Substitutions in a minibinder against MOB kinase activator-like 3

The surface covered by this 67-residue minibinder consisted of exposed loops and neighbouring helices, with hydrophobic side chains set among many lysines and arginines. It belonged to MOB kinase activator-like 3 isoform X2, from Bilateria, and the sequence used may represent a single domain.

Target sequence: MIGLLFMVYEIFSDNIKLFVDFFNRINLIYGTVSEYCDSASCPAMSGGARFEYLWADGEKYKKPTALPAPQYVALLMDWIEAQINNETVFPVSTDVPFPKTFVPLCRKILTRLFRVFVHVYIHHFDRIVAIGAEAHVNTCYKHFYYFVTEFDLINPKELEPLAEMTAKVCKDSVSPTQSTAPSSNQSR

Starting binder sequence: SREERRERARQAIDAFRARAGDRMVDYPDLDDPSSLIAFLYFLSPEYDKVDLDSLSLDELIDLIVAN

Predicted starting complex, target first:
């Protein structure tokens, strides 16, 4: 427990750019489908028929609130950007130590970023395939998934909505000719 | 003790999240009053009638433990 926390601090202090990189990559992925993600097509921030994400930020949304997916994602991305730019949390100088709240905040950021992957994979993957980006999206997700599971940064319940996709991309991708694209999960 | 109450709060949060099923909210930070307030609203509609903003961190934790 203490060793894991210390290891996570060392990784984040040496790899703050990796954290920003995940944010930028996920933001770009959503941008490729954002034209098809509107209040009519996505009236809730969801992960299929079962999972619904509620937004709270302690300001305008003190109570967890159901929002359309594009509004949810916009608030989420703005919130993450504000955290990354906060020098109290993410010091620009190597002489300033991370606050004791750093690891809990990183876990919250990564958990919220995962929700964007959930929504894109479940509701917009046909568009990802249509533009030929499935190998890129799968690679970005694989790197994210291995990072968060290696350091236990996301609660397993949060990972559940993508369990089938994760099995295809991360665990069953040994086929030589199909490593860059998820198989159809509707015929399984 | 204070640490015992915080541990009981974590246990209550974990139990409720297991029961909540498909509705997903953030795991509350026990050092963040706004995070606890959001979770209390999610936990029960009865908290819509309570002035949660007036409560201290310890009082918010006590409410979580009570559920």
């Amino acid at each position: 427990m203490i060793g894991l926390l210390f290891m996570v601090y060392e990784i984040f202090s040496d790899n703050i750019k990796l954290f920003v990189d995940f944010f930028n990559r996920i933001n770009l992925i959503y941008g490729t489908v954002s034209e098809y993600c509107d209040s009519a097509s996505c009236p809730a921030m969801s992960g299929g028929a079962r999972f619904e994400y509620l937004w709270a930020d302690g300001e305008k949304y003190k109570k967890p609130t159901a929002l359309p997916a594009p509004q949810y994602v916009a608030l989420l991305m703005d919130w993450i950007e504000a955290q990354i730019n906060n020098e109290t949390v993410f010091p620009v100088s190597t002489d300033v130590p991370f606050p004791k709240t750093f690891v809990p905040l990183c876990r919250k950021i990564l958990t919220r970023l995962f929700r964007v992957f959930v929504h894109v994979y479940i509701h917009h993957f046909d568009r990802i395939v249509a533009i030929g980006a499935e190998a890129h999206v799968n690679t970005c997700y694989k790197h994210f998934y291995y990072f968060v599971t290696e350091f236990d940064l996301i609660n397993p319940k949060e990972l559940e909505p993508l369990a089938e996709m994760t099995a295809k991309v991360c665990k069953d991708s040994v086929s030589p000719t199909q490593s860059t694209a998820p198989s159809s999960n509707q015929s399984r | 003790s204070r640490e015992e109450r915080r541990e009981r709060a974590r246990q209550a949060i974990d139990a409720f999240r297991a029961r909540a099923g498909d509705r997903m909210v953030d795991y509350p930070d026990l050092d963040d009053p706004s995070s606890l307030i959001a979770f209390l609203y999610f936990l029960s509609p009865e908290y819509d009638k309570v002035d949660l903003d007036s409560l201290s961190l310890d009082e918010l934790i006590d409410l979580i433990v009570a559920n």

All structures and outcomes here came from computation, and no affinity was measured.

In the starting model, a binder loop ran along target residues 50 to 54, pairing backbone to backbone through binder Asp22 and Met24, while binder Asp26 reached target Lys108, Arg112 and Arg115. The binder's second helix covered target Leu54 and the stretch from Lys62 to Pro64. Each design was made from, and compared with, the best one so far, called the parent.

1. The pair p.Arg17Tyr and p.Phe42Val was predicted to be neutral, and the parent stayed. In the binder's first helix, Arg17 had formed a salt bridge with target Glu158, whereas tyrosine only grazed target Asn155 and Lys157. In the second helix, Phe42 had rested on target Leu54, and valine lay against target Pro64 instead. Binder Val25 also gained a backbone hydrogen bond to target Arg115. Gains and losses may have cancelled, but the substitutions could not be judged separately.

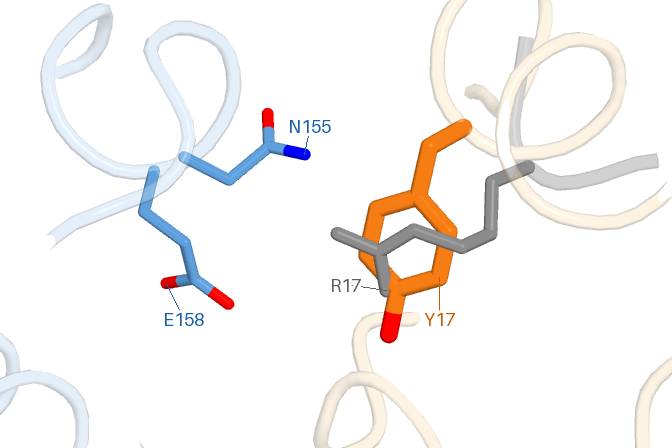
The p.Arg17Tyr site with target Asn155 and Glu158, showing the old side chain in gray, the new one in orange and target residues in blue. These views use one predicted model apiece and draw its polar contacts as dashes; the discussion ignores those that don't recur across predictions.

2. With p.Asp22Ser, the modelled interaction got stronger, and this design became the parent. Like aspartate, serine in this binder loop lay against target Arg50 and made a backbone hydrogen bond with target Glu52, while binder Asp26 lost its packing on target Lys108. These contacts did not explain the gain, although removing a negative charge near Glu52 may have contributed.

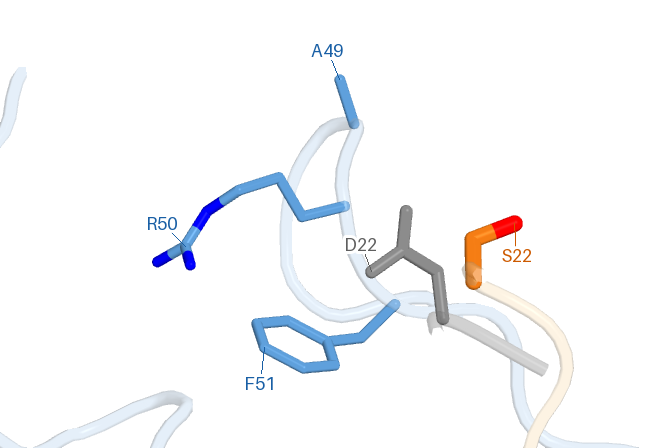
The p.Asp22Ser site beside target Ala49, Arg50 and Phe51.

3. Combining p.Val25Ile and p.Ala38Leu was predicted to be severely damaging, and both were dropped. In the parent, Val25 in the binder loop touched target Leu54 and Pro64, and Ala38 in the second helix met the same proline. The variant could not be placed reliably on the target. Both substitutions added bulk around Pro64, so crowding was a plausible cause, though neither could be blamed individually.

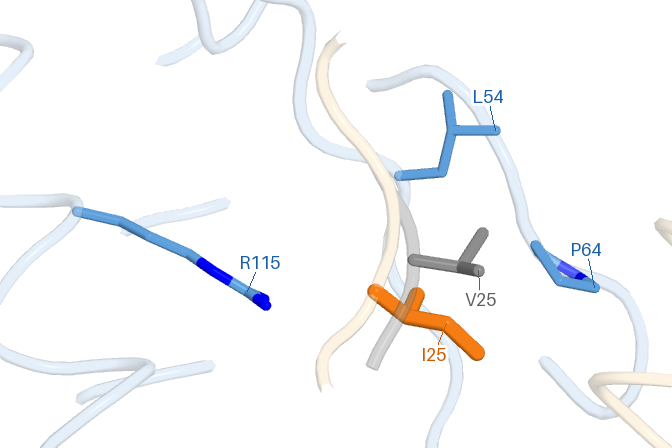
The p.Val25Ile substitution laid onto the parent's pose, with target Leu54, Pro64 and Arg115.

4. The loop substitution p.Asp26Asn was expected to hurt badly and was discarded. Binder Asp26 had formed salt bridges with target Arg112 and Arg115, and with asparagine no trustworthy arrangement of the complex emerged. Because the amide is nearly the same size as the carboxylate, the result pointed to a need for negative charge against this basic helix.

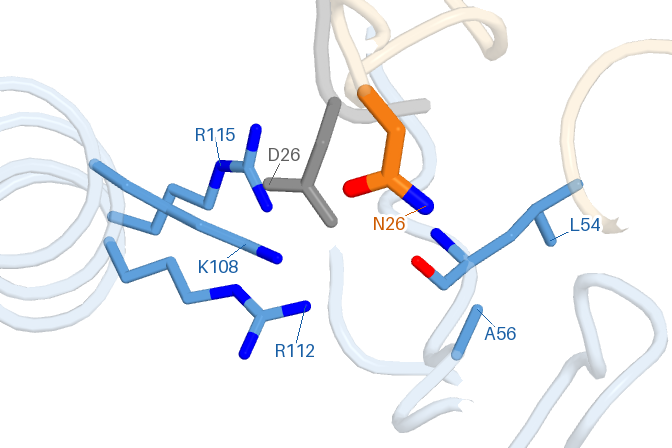
The p.Asp26Asn substitution superimposed on the parent's pose, with target Leu54, Ala56, Lys108, Arg112 and Arg115.

5. The modelled interaction got weaker with p.Phe42Ala, so phenylalanine stayed. Its ring had reached from the binder's second helix to target Leu54, whereas alanine only brushed target Pro64. A methyl group probably covered too little of this hydrophobic patch. The larger valine had been tolerated in design 1, though alongside another substitution.

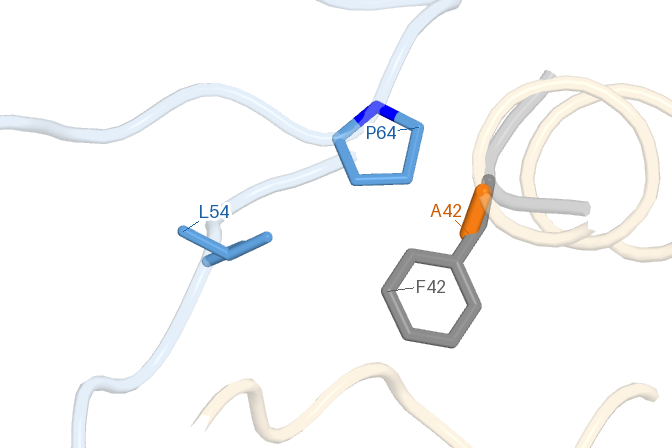
The p.Phe42Ala site with target Leu54 and Pro64.

6. Also in the second helix, p.Ser34Leu was predicted to be very harmful and was not kept. Binder Ser34 had scarcely reached target Gly58, while leucine packed against it. The added contact was therefore no benefit. Glycine leaves the backbone exposed, and a bulky nonpolar group may have fitted poorly against that part of the target loop.

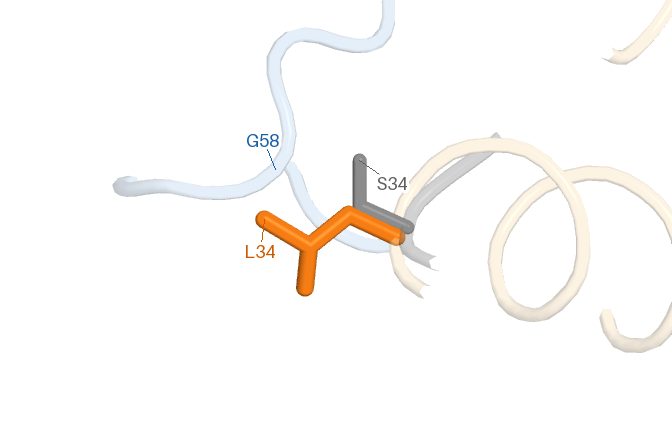
The p.Ser34Leu site opposite target Gly58.

7. The substitution p.Leu43Met was predicted to be advantageous and was carried forward. Neither side chain at this position in the binder's second helix made a persistent contact with the target, but binder Asp26 regained its packing on target Lys108. Any effect was presumably indirect, perhaps through the flexible methionine adjusting the binder's own packing.

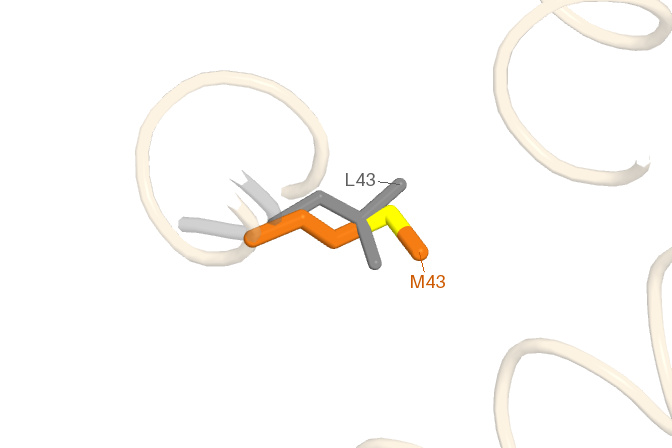
The p.Leu43Met site, with no target residue near enough to draw.

8. A charge reversal in the binder's third helix, p.Glu46Lys, was predicted to be harmless, without displacing the parent. Neither glutamate nor lysine engaged the target consistently, which probably explained why the charge mattered so little.

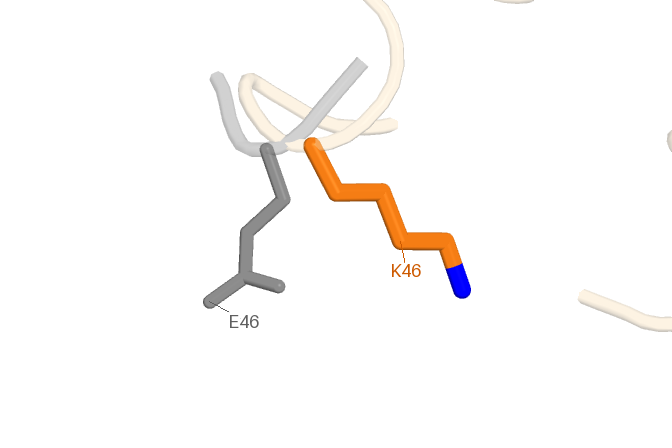
The p.Glu46Lys site, with no target residue in drawing range.

9. Together, p.Arg17Met and p.Ser22Gly were predicted to be beneficial, and both entered the parent. Binder Met17 gave up the salt bridge to target Glu158 and found no lasting partner, while binder Met24 gained packing against that glutamate. Gly22 lost the contact with target Arg50 but kept the backbone hydrogen bond to target Glu52, and binder Arg23 came away from target Leu54. The loop may have settled more favourably, but the credit could not be assigned to either substitution alone.

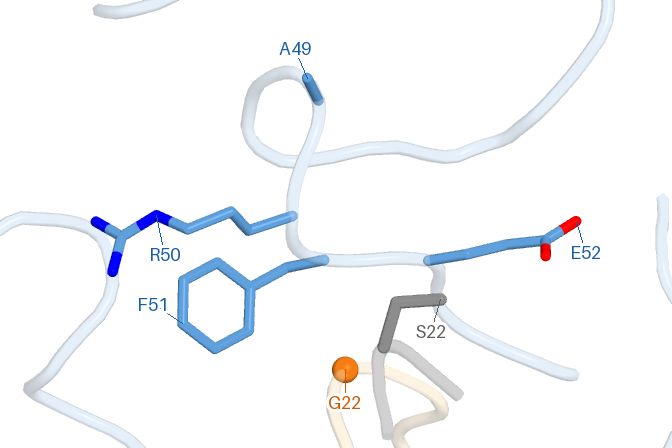
The p.Ser22Gly site alongside target Ala49, Arg50, Phe51 and Glu52.

10. With p.Asp26Glu, the modelled interaction became much weaker, and aspartate was retained. The binder's glutamate packed against target Lys108 and Arg112 and still formed a salt bridge with Arg112, but the bridge to target Arg115 was gone. Taken with design 4, this suggested that the site needed both the charge and the shorter reach of aspartate, since an extra methylene would shift the carboxylate relative to the arginines.

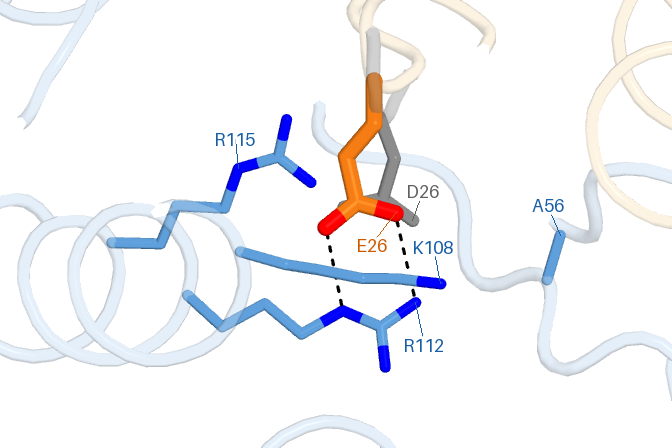
The p.Asp26Glu site among target Ala56, Lys108, Arg112 and Arg115.

11. In the third helix, p.Asp48Ile was predicted to be strongly deleterious and was set aside. Binder Asp48 had formed a salt bridge with target Lys63, whereas isoleucine made no stable contact with the target. Losing that charge pair was the simplest explanation.

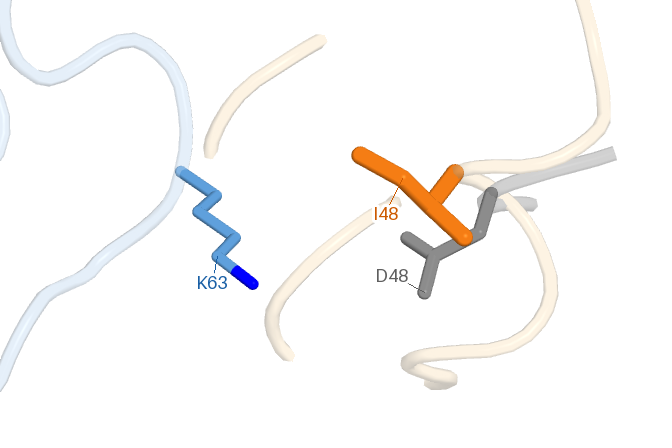
The p.Asp48Ile site with target Lys63.

12. The neighbouring substitution p.Lys49Asp was predicted to be tolerated, leaving the parent unchanged. Binder residue 49 had no regular target partner in either form. Extra negative charge apparently offered little against this basic surface unless it was positioned to meet a lysine or arginine.

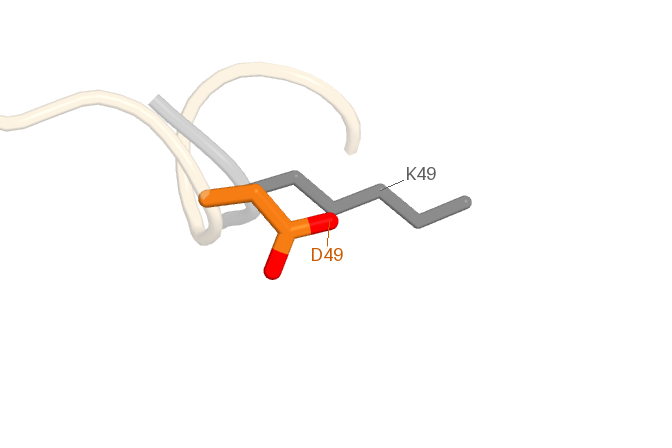
The p.Lys49Asp site, with no target residue close enough to show.

13. Introducing p.Asp48Trp was expected to hurt greatly, and the parent stood. Tryptophan packed against target Lys63 in place of the salt bridge, and binder Met24 lost its contact with target Glu158. Aromatic rings can lie favourably along a lysine, but this design and the isoleucine variant both suggested that hydrophobic bulk could not replace the carboxylate here.

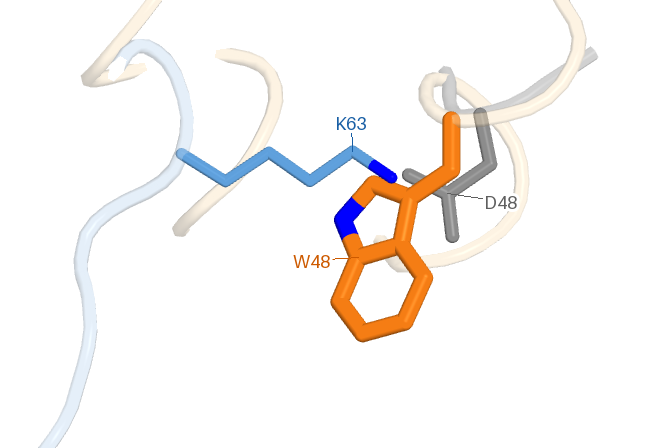
The p.Asp48Trp site next to target Lys63.

14. Back in the binder loop, p.Gly22Pro was predicted to be harmful, so glycine remained. Proline kept the backbone hydrogen bond to target Glu52 and restored packing on target Arg50, while binder Arg23 returned to target Leu54. These contacts resembled those seen before design 9. The rigid ring may have held the loop in a less suitable conformation than glycine allowed.

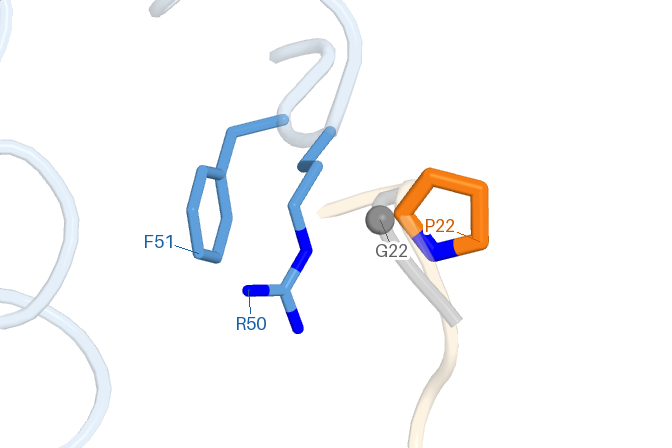
The p.Gly22Pro site beside target Arg50 and Phe51.

15. The modelled interaction was essentially unchanged by p.Leu57Glu, which was not adopted. This position in the binder's fourth helix made no sustained target contact with either side chain, consistent with its lying outside the interface.

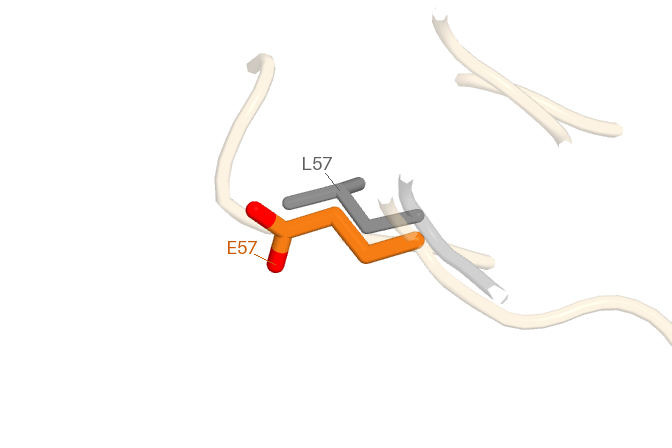
The p.Leu57Glu site, with no target residue near enough to appear.

The best design overall was design 9, which differed from the start by p.Arg17Met, p.Asp22Gly and p.Leu43Met. Its interface was modelled with confidence, and its predicted interaction was far stronger than that of the starting binder.

Final binder sequence: SREERRERARQAIDAFMARAGGRMVDYPDLDDPSSLIAFLYFMSPEYDKVDLDSLSLDELIDLIVAN

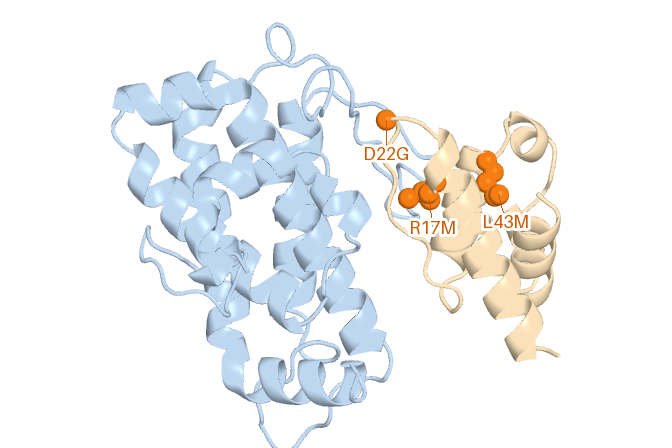
The final complex, with the target in pale blue, the binder in pale orange and side chains that differ from the start as orange spheres.

The predictions favoured a binder that met this target's basic residues with precisely placed acids. Binder position 26 needed aspartate, facing target Arg112 and Arg115, and position 48 did best with its carboxylate against target Lys63. Binder Asp53 also paired with target Lys62, although it was never varied. In the binder loop, Gly22 and Met24 supplied backbone hydrogen bonds to the target, and the methionine side chain, also never varied, lay against target Phe51 to Tyr53 and Glu158.

Around target Leu54 and Pro64, the models favoured keeping the compact Val25 and Ala38 and a substantial hydrophobic side chain at binder position 42, with binder Tyr41 resting on target Lys63 nearby. The changes to avoid in the binder were neutralising or lengthening Asp26, making position 48 hydrophobic, trimming position 42 to alanine, placing proline at 22 or leucine at 34, and enlarging 25 and 38 together. The predicted gains came from changes around these central contacts that left them intact.